Researcher: Which surface does this minibinder cover on its target, a HipA N-terminal domain-containing protein from Actinomycetes?

Target: MTDLEALRRVRGADVYKAGCLAASITRAKGGGTEFAYLPGYSGDPVASTLPVDAAPVISASGSVPAFFAGLLPEGHRLTVLRRAVKTSVNDELSLLLAVGADAPGDVQVYPSADSS

Starting binder: MSREQLEIFKRKTRRLLEFIDRNLSEEELERFARKLGKNFRKQLEQFSEEEREEFRRFIETLKSEKLKEIYRKILQ

Predicted starting complex, target first:
Amino acid sequence: MTDLEALRRVRGADVYKAGCLAASITRAKGGGTEFAYLPGYSGDPVASTLPVDAAPVISASGSVPAFFAGLLPEGHRLTVLRRAVKTSVNDELSLLLAVGADAPGDVQVYPSADSS
Amino acid sequence: MSREQLEIFKRKTRRLLEFIDRNLSEEELERFARKLGKNFRKQLEQFSEEEREEFRRFIETLKSEKLKEIYRKILQ
């Protein structure tokens, strides 16, 4: 039995930029996600497509913003990951929670075990 | 980092450690613990000695010996 299945129950992710807690991704009512910078965050943007002073980004249909979707594996590795988490491609947040700590570069994503 | 942001970081770190302790196998737990530990180590300069001791006590409440081993070393 794979233990990564537990990530399906996690309601959100904590996003770090250059070691600093920058933003959260949370499950939204319509089955998608909401990306928002934490109040008072003043560091660099997580990505050029996610400006710090912009409104929260809503992604639909089990999606995360494109920058984070780009952190997911492709091909065979994606197939293996979906089986380990026991979820479909329509739950990108659960997949991101499984691999986001290993992301290359200065952005890491961790499960938020505290919904607030 | 502001004091408020540090308190949020501390709470989120404790909750994540509890989550992985309760829900993940040793292999995945170790992977998450080590990655989170690198970030945690960077923030330790901002902890008071009392805060460090609070985390030492918290770490000892966890079930996984591997998790405790990793964080005991970080908090030395």
């Amino acid at each position: 039995m794979t233990d990564l299945e537990a990530l399906r129950r996690v309601r959100g992710a904590d996003v770090y930029k250059a070691g600093c807690l920058a933003a959260s991704i949370t499950r939204a009512k319509g089955g998608g996600t909401e990306f928002a910078y934490l109040p008072g965050y003043s560091g660099d943007p997580v990505a050029s497509t996610l400006p710090v002073d912009a409104a929260p980004v809503i992604s639909a249909s089990g999606s995360v913003p494109a920058f984070f979707a780009g952190l997911l594996p492709e091909g065979h590795r994606l197939t293996v990951l979906r089986r380990a988490v026991k979820t479909s491609v329509n739950d990108e947040l659960s997949l991101l929670l499984a691999v986001g700590a290993d992301a290359p570069g200065d952005v890491q994503v961790y499960p938020s075990a505290d919904s607030s | 980092m502001s004091r408020e942001q540090l308190e949020i970081f501390k709470r989120k770190t404790r909750r994540l450690l509890e989550f992985i302790d309760r829900n993940l196998s040793e292999e995945e737990l170790e992977r998450f613990a080590r990655k989170l530990g690198k970030n945690f180590r960077k923030q330790l300069e901002q902890f008071s000695e009392e805060e460090r001791e609070e985390f030492r006590r918290f770490i000892e409440t966890l079930k996984s010996e591997k998790l405790k081993e990793i964080y005991r070393k970080i908090l030395q």

Modeller: Two binder helices lie across target strands bearing Y16, Y110 and P111, with the acidic target residues D3, D14, D102 and D114 around them. All structures and effects here are computed, and none is confirmed by experiment. Each step mutates the parent, the best design so far.

Researcher: What does R15G do in helix 1?

Modeller: It is predicted to stabilize the complex and is carried forward. Arginine rested against target A113, while glycine only grazes A113 and D114. Glycine usually weakens a helix, and these contacts don't explain the gain.

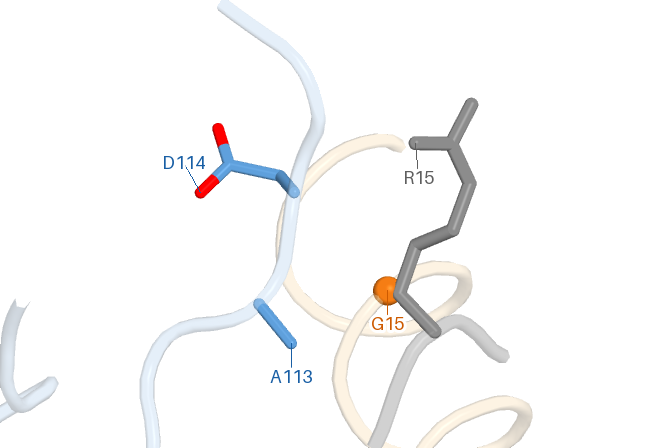
R15G beside target A113 and D114, with the old side chain gray, the new one orange and target residues blue. Each close-up shows one of several predicted models, with close polar atoms joined by dashes; a bond that most other predictions lack is treated as absent in the text.

Researcher: And N39I with K42R, in helix 2?

Modeller: They are expected to hurt badly, so the parent stays. Isoleucine still touches target Y16 and Y110 but cannot make asparagine's hydrogen bonds to Q108 and Y110. Arginine sits against target G19 as lysine did, and binder F9 loses target Y16. Neither mutation can be blamed alone.

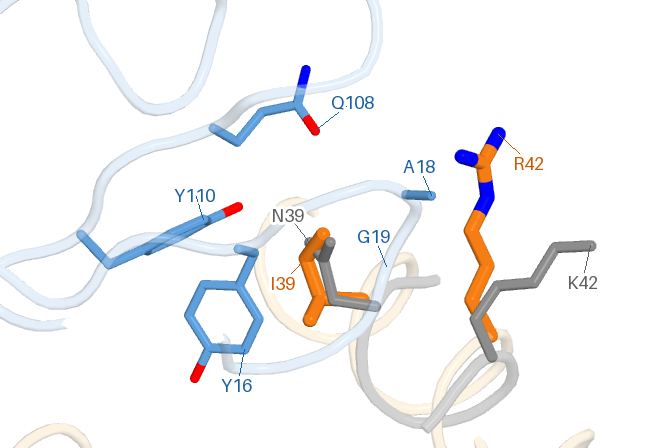
N39I and K42R with target Y16, G19, Q108 and Y110.

Researcher: What about L16V, F32H and N39S?

Modeller: This step is predicted to destabilize the complex severely and is dropped. All three original residues, spanning both helices, touched target Y110. The variant has no reliable placement, so poorer coverage of that ring by smaller or more polar side chains is only an inference.

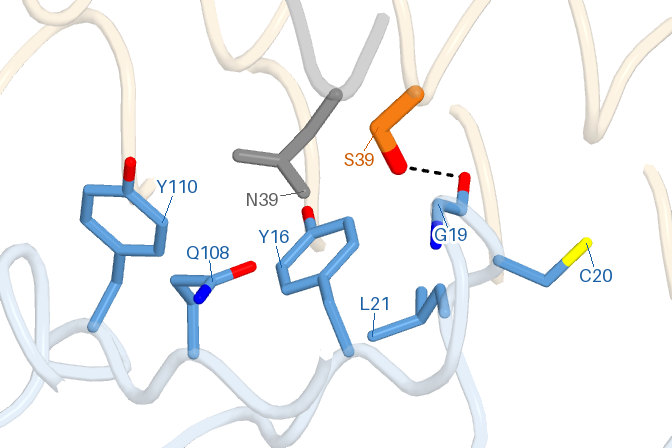
N39S with target Y16, Q108 and Y110.

Researcher: How do M1P, E28M and L36H fare?

Modeller: They are predicted to boost binding, and all enter the parent. In helix 2, leucine leaned on target Y110; histidine touches both Y16 and Y110, hydrogen bonding to the first and, through backbone, the second. M28 settles against target D3, plausibly a better neighbour than a like-charged glutamate, and binder S25 gains hydrogen bonds to that aspartate. Position 1 makes no lasting contact. The credit belongs to the set.

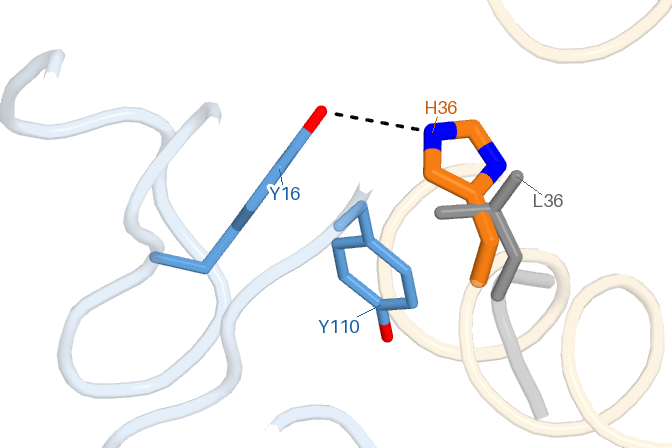
L36H with target Y16 and Y110.

Researcher: What happens with N39I and Q46F in helix 2?

Modeller: Predicted binding is essentially unchanged, and the parent stands. Isoleucine gives up a hydrogen bond to target Y110 but reaches G19, whose backbone now bonds to binder Q43. Position 46 stays off the interface. N39I is thus tolerated here, with a different parent and companion mutation than before.

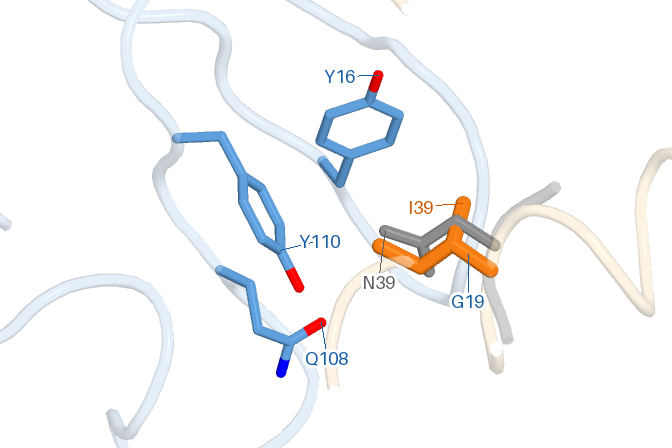
N39I with target Y16, G19, Q108 and Y110.

Researcher: And S25G, K42P and Q43S?

Modeller: Expect them to hurt greatly; they are not kept. Binder S25, in the loop between the helices, bonded to target D3, K42 bonded to the backbone of target A18, and Q43 only brushed the surface. The variant cannot be placed with confidence. Proline may disrupt helix 2, while glycine removes the loop's hydroxyl.

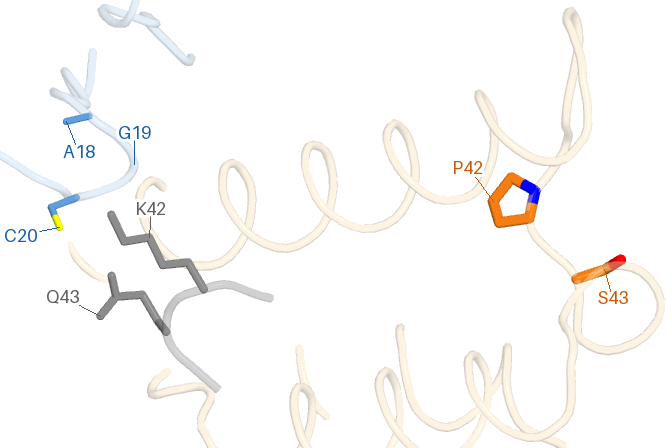
K42P and Q43S, laid onto the parent's pose, with target A18, G19 and C20.

Researcher: What does L24H do in that loop?

Modeller: Alone, it is predicted to diminish binding sharply, so leucine stays. Leucine lay against target D3, whereas histidine finds no steady partner. The binder shifts, its M28 leaving target D3 and its F9 leaving target Y16 and L21. A nonpolar side chain here probably helps seat both helices.

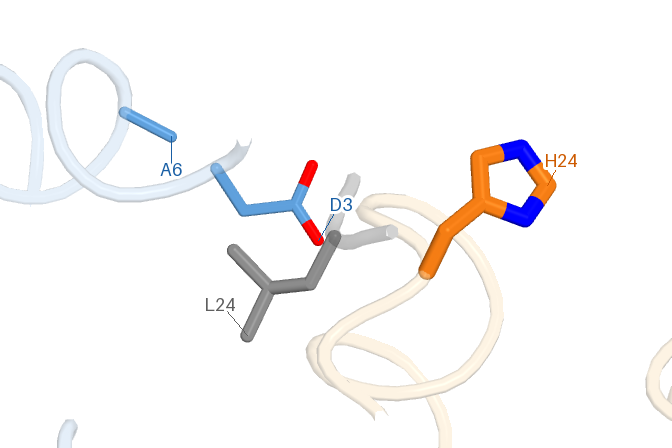
L24H with target D3 and A6.

Researcher: How about N23T with R31I?

Modeller: They are expected neither to help nor to hurt, and are left behind. Either residue at 23, ending helix 1, skims target D3 and A6. Isoleucine in helix 2 forfeits the salt bridge to target D102, suggesting that bridge is dispensable.

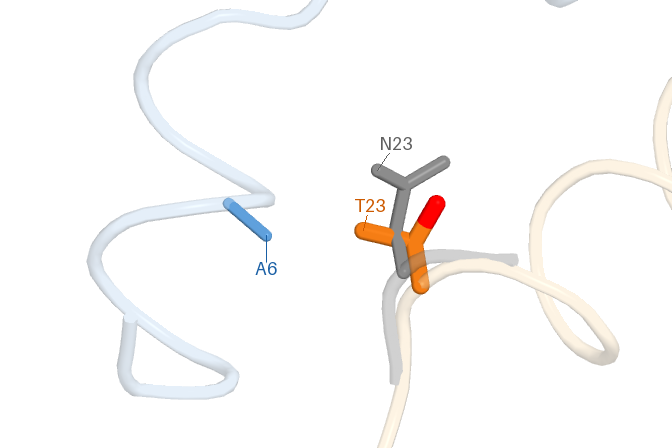
N23T beside target A6.

Researcher: And K12R with K42L?

Modeller: The complex is predicted to be about as stable, so the parent remains. In helix 1, arginine keeps lysine's contacts with target D14, L21 and S112 and adds a salt bridge to D114. Leucine loses the bond to target A18's backbone. These effects may cancel, or both may be small.

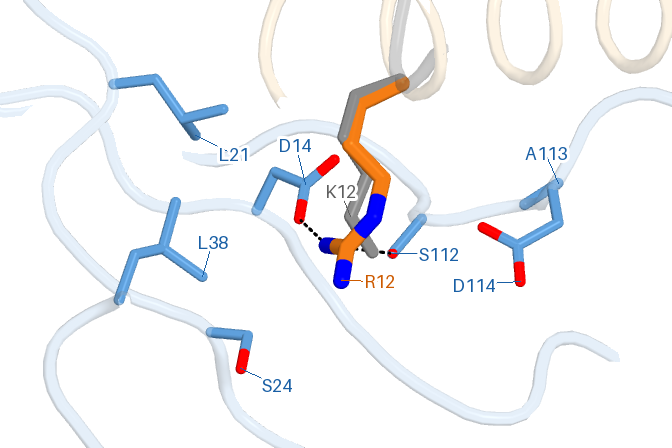
K12R with target D14, L21, S112 and D114.

Researcher: What comes of R31K, F32I and N39W in helix 2?

Modeller: They are predicted to destabilize the complex strongly and are discarded. Lysine preserves the bridge to target D102. Phenylalanine touched target L7, A101, Y110 and P111, of which isoleucine retains only Y110. Tryptophan still hydrogen bonds to that tyrosine, but binder K35 loses its backbone bond there. Tryptophan's bulk may be responsible, though this step doesn't isolate it.

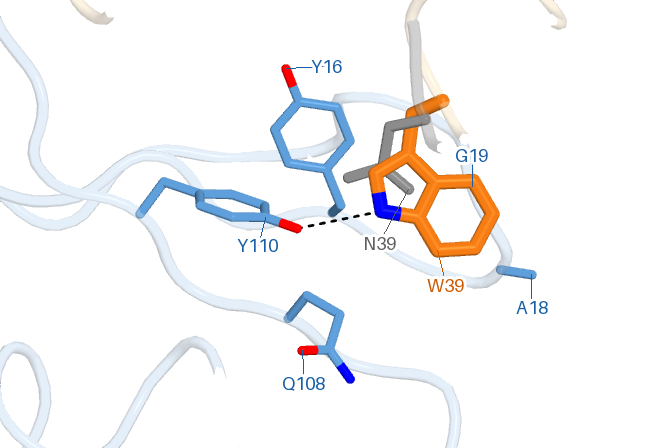
N39W with target Y16, G19, Q108 and Y110.

Researcher: What about P1M, Q5R and K12I?

Modeller: These are expected to hurt severely, leaving the parent in place. Binder Q5 bonded to target G40's backbone, K12 paired with target D14, and P1 had no stable contact. No trustworthy arrangement emerges for the variant, so the cause is unresolved.

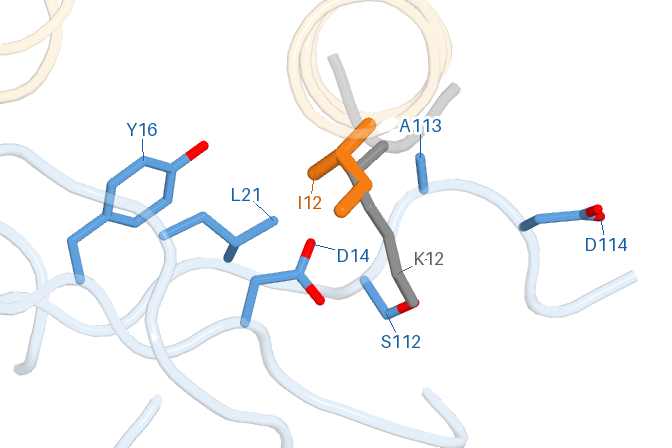
K12I with target D14, L21, S112 and D114.

Researcher: And L16I, F19I and S25A?

Modeller: The trio is predicted to diminish binding greatly and is set aside. In helix 1, L16 covered target Y110 and P111, while F19 spread over a nonpolar patch including target L7, V10 and P111. Isoleucines may fit there poorly, and alanine lacks the hydroxyl that S25 offered target D3, but the variant's position is too uncertain to tell.

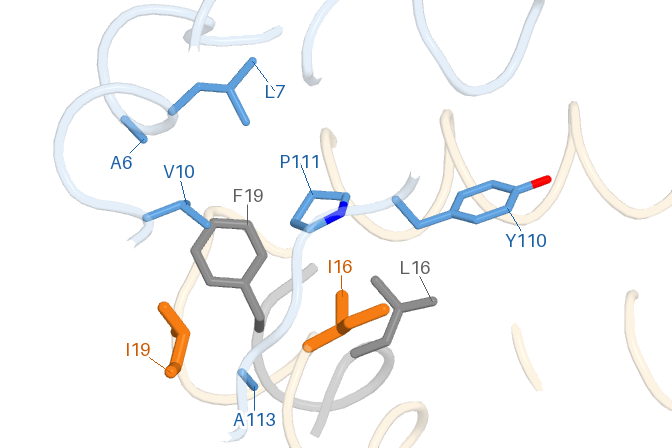
F19I and L16I with target L7, V10, Y110 and P111.

Researcher: How do F32I and Q43N fare in helix 2?

Modeller: Together they are expected to help, and they join the parent. Glutamine only grazed target G19, whereas the shorter asparagine hydrogen bonds to its backbone. Binder N39 also gains a bond to target Q108. Isoleucine again keeps only target Y110, so the polar gains may outweigh the lost packing. F32I evidently isn't harmful in every setting.

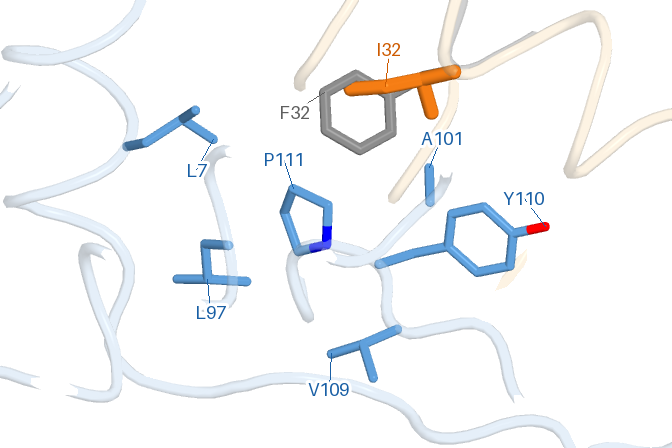
F32I with target L7, A101, Y110 and P111.

Researcher: What do K35I and N39M do, on the same helix?

Modeller: They are predicted to destabilize the complex and are not retained. Lysine touched target A101 and Y110, with a backbone bond to the latter; isoleucine contacts A101 and D102 instead. Methionine lies against target Y16 and G19 without asparagine's bonds to Q108 and Y110. A looser hold on that tyrosine is a plausible cause.

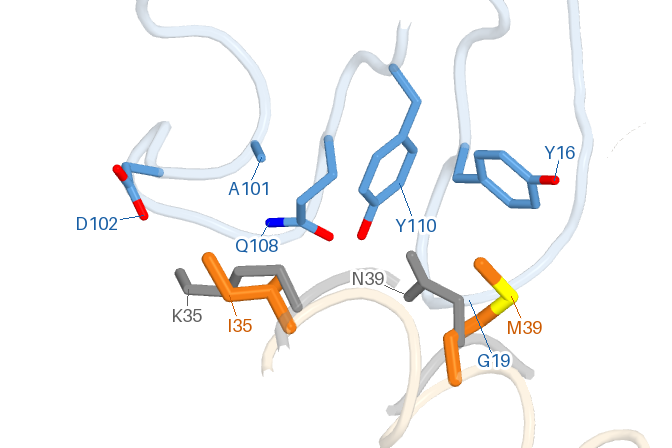
N39M and K35I with target Y16, A101, Q108 and Y110.

Researcher: And R11D with L24M?

Modeller: Predicted binding holds level, and the parent is unchanged. Aspartate in helix 1 loses arginine's salt bridge to target D114, while binder E18 gains bonds to target S116. Methionine keeps the loop against target D3 and reaches L7, consistent with a nonpolar preference at 24.

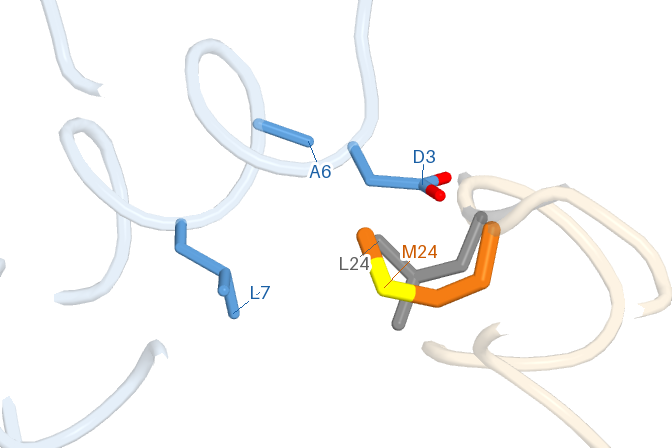
L24M with target D3, A6 and L7.

Researcher: What does K12E do?

Modeller: It is expected to make little difference, so lysine stays. Glutamate loses the salt bridges to target D14 and D114 and puts like charge near D14, but pairs with the target's R11 and keeps the bond to S112. That new pairing may compensate.

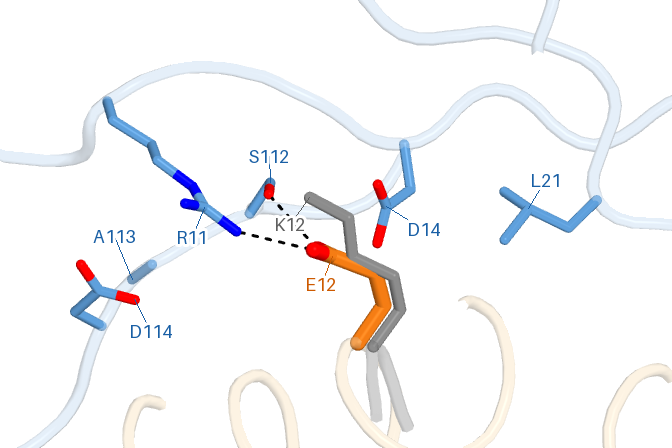
K12E with target R11, D14, S112 and D114.

Researcher: Which design is best overall?

Modeller: The one carrying M1P, R15G, E28M, F32I, L36H and Q43N. Together these are predicted to boost binding greatly over the start, with a confidently modelled interface.

Final binder: PSREQLEIFKRKTRGLLEFIDRNLSEEMLERIARKHGKNFRKNLEQFSEEEREEFRRFIETLKSEKLKEIYRKILQ

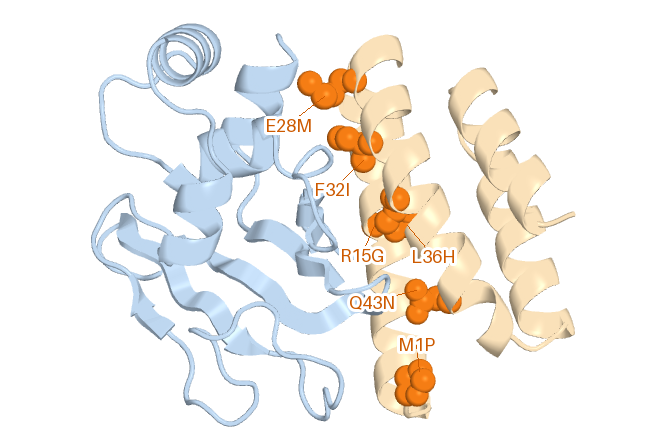
The final complex, target pale blue and binder pale orange, with side chains that differ from the start as orange spheres.

Researcher: So what does this target want from a binder?

Modeller: The predictions favor surrounding target Y16 and Y110 with nonpolar packing from binder F9, L16 and I32, plus hydrogen bonds involving K35, H36 and N39. Beside that core, aromatic F19 covers target V10 and P111. Near target D3, they favor leucine or methionine at 24, serine at 25 and uncharged methionine at 28. Polar binder residues Q5, K42 and N43 suit the target's exposed loop backbone, and glycine is preferred to arginine at 15. Salt bridges from binder positions 11, 12 and 31 appear negotiable.

The clearest thing to avoid is histidine at 24. Proline within helix 2, branched replacements at 16 and 19, and bulky residues at 39 also look unfavorable, though each appears only alongside other mutations.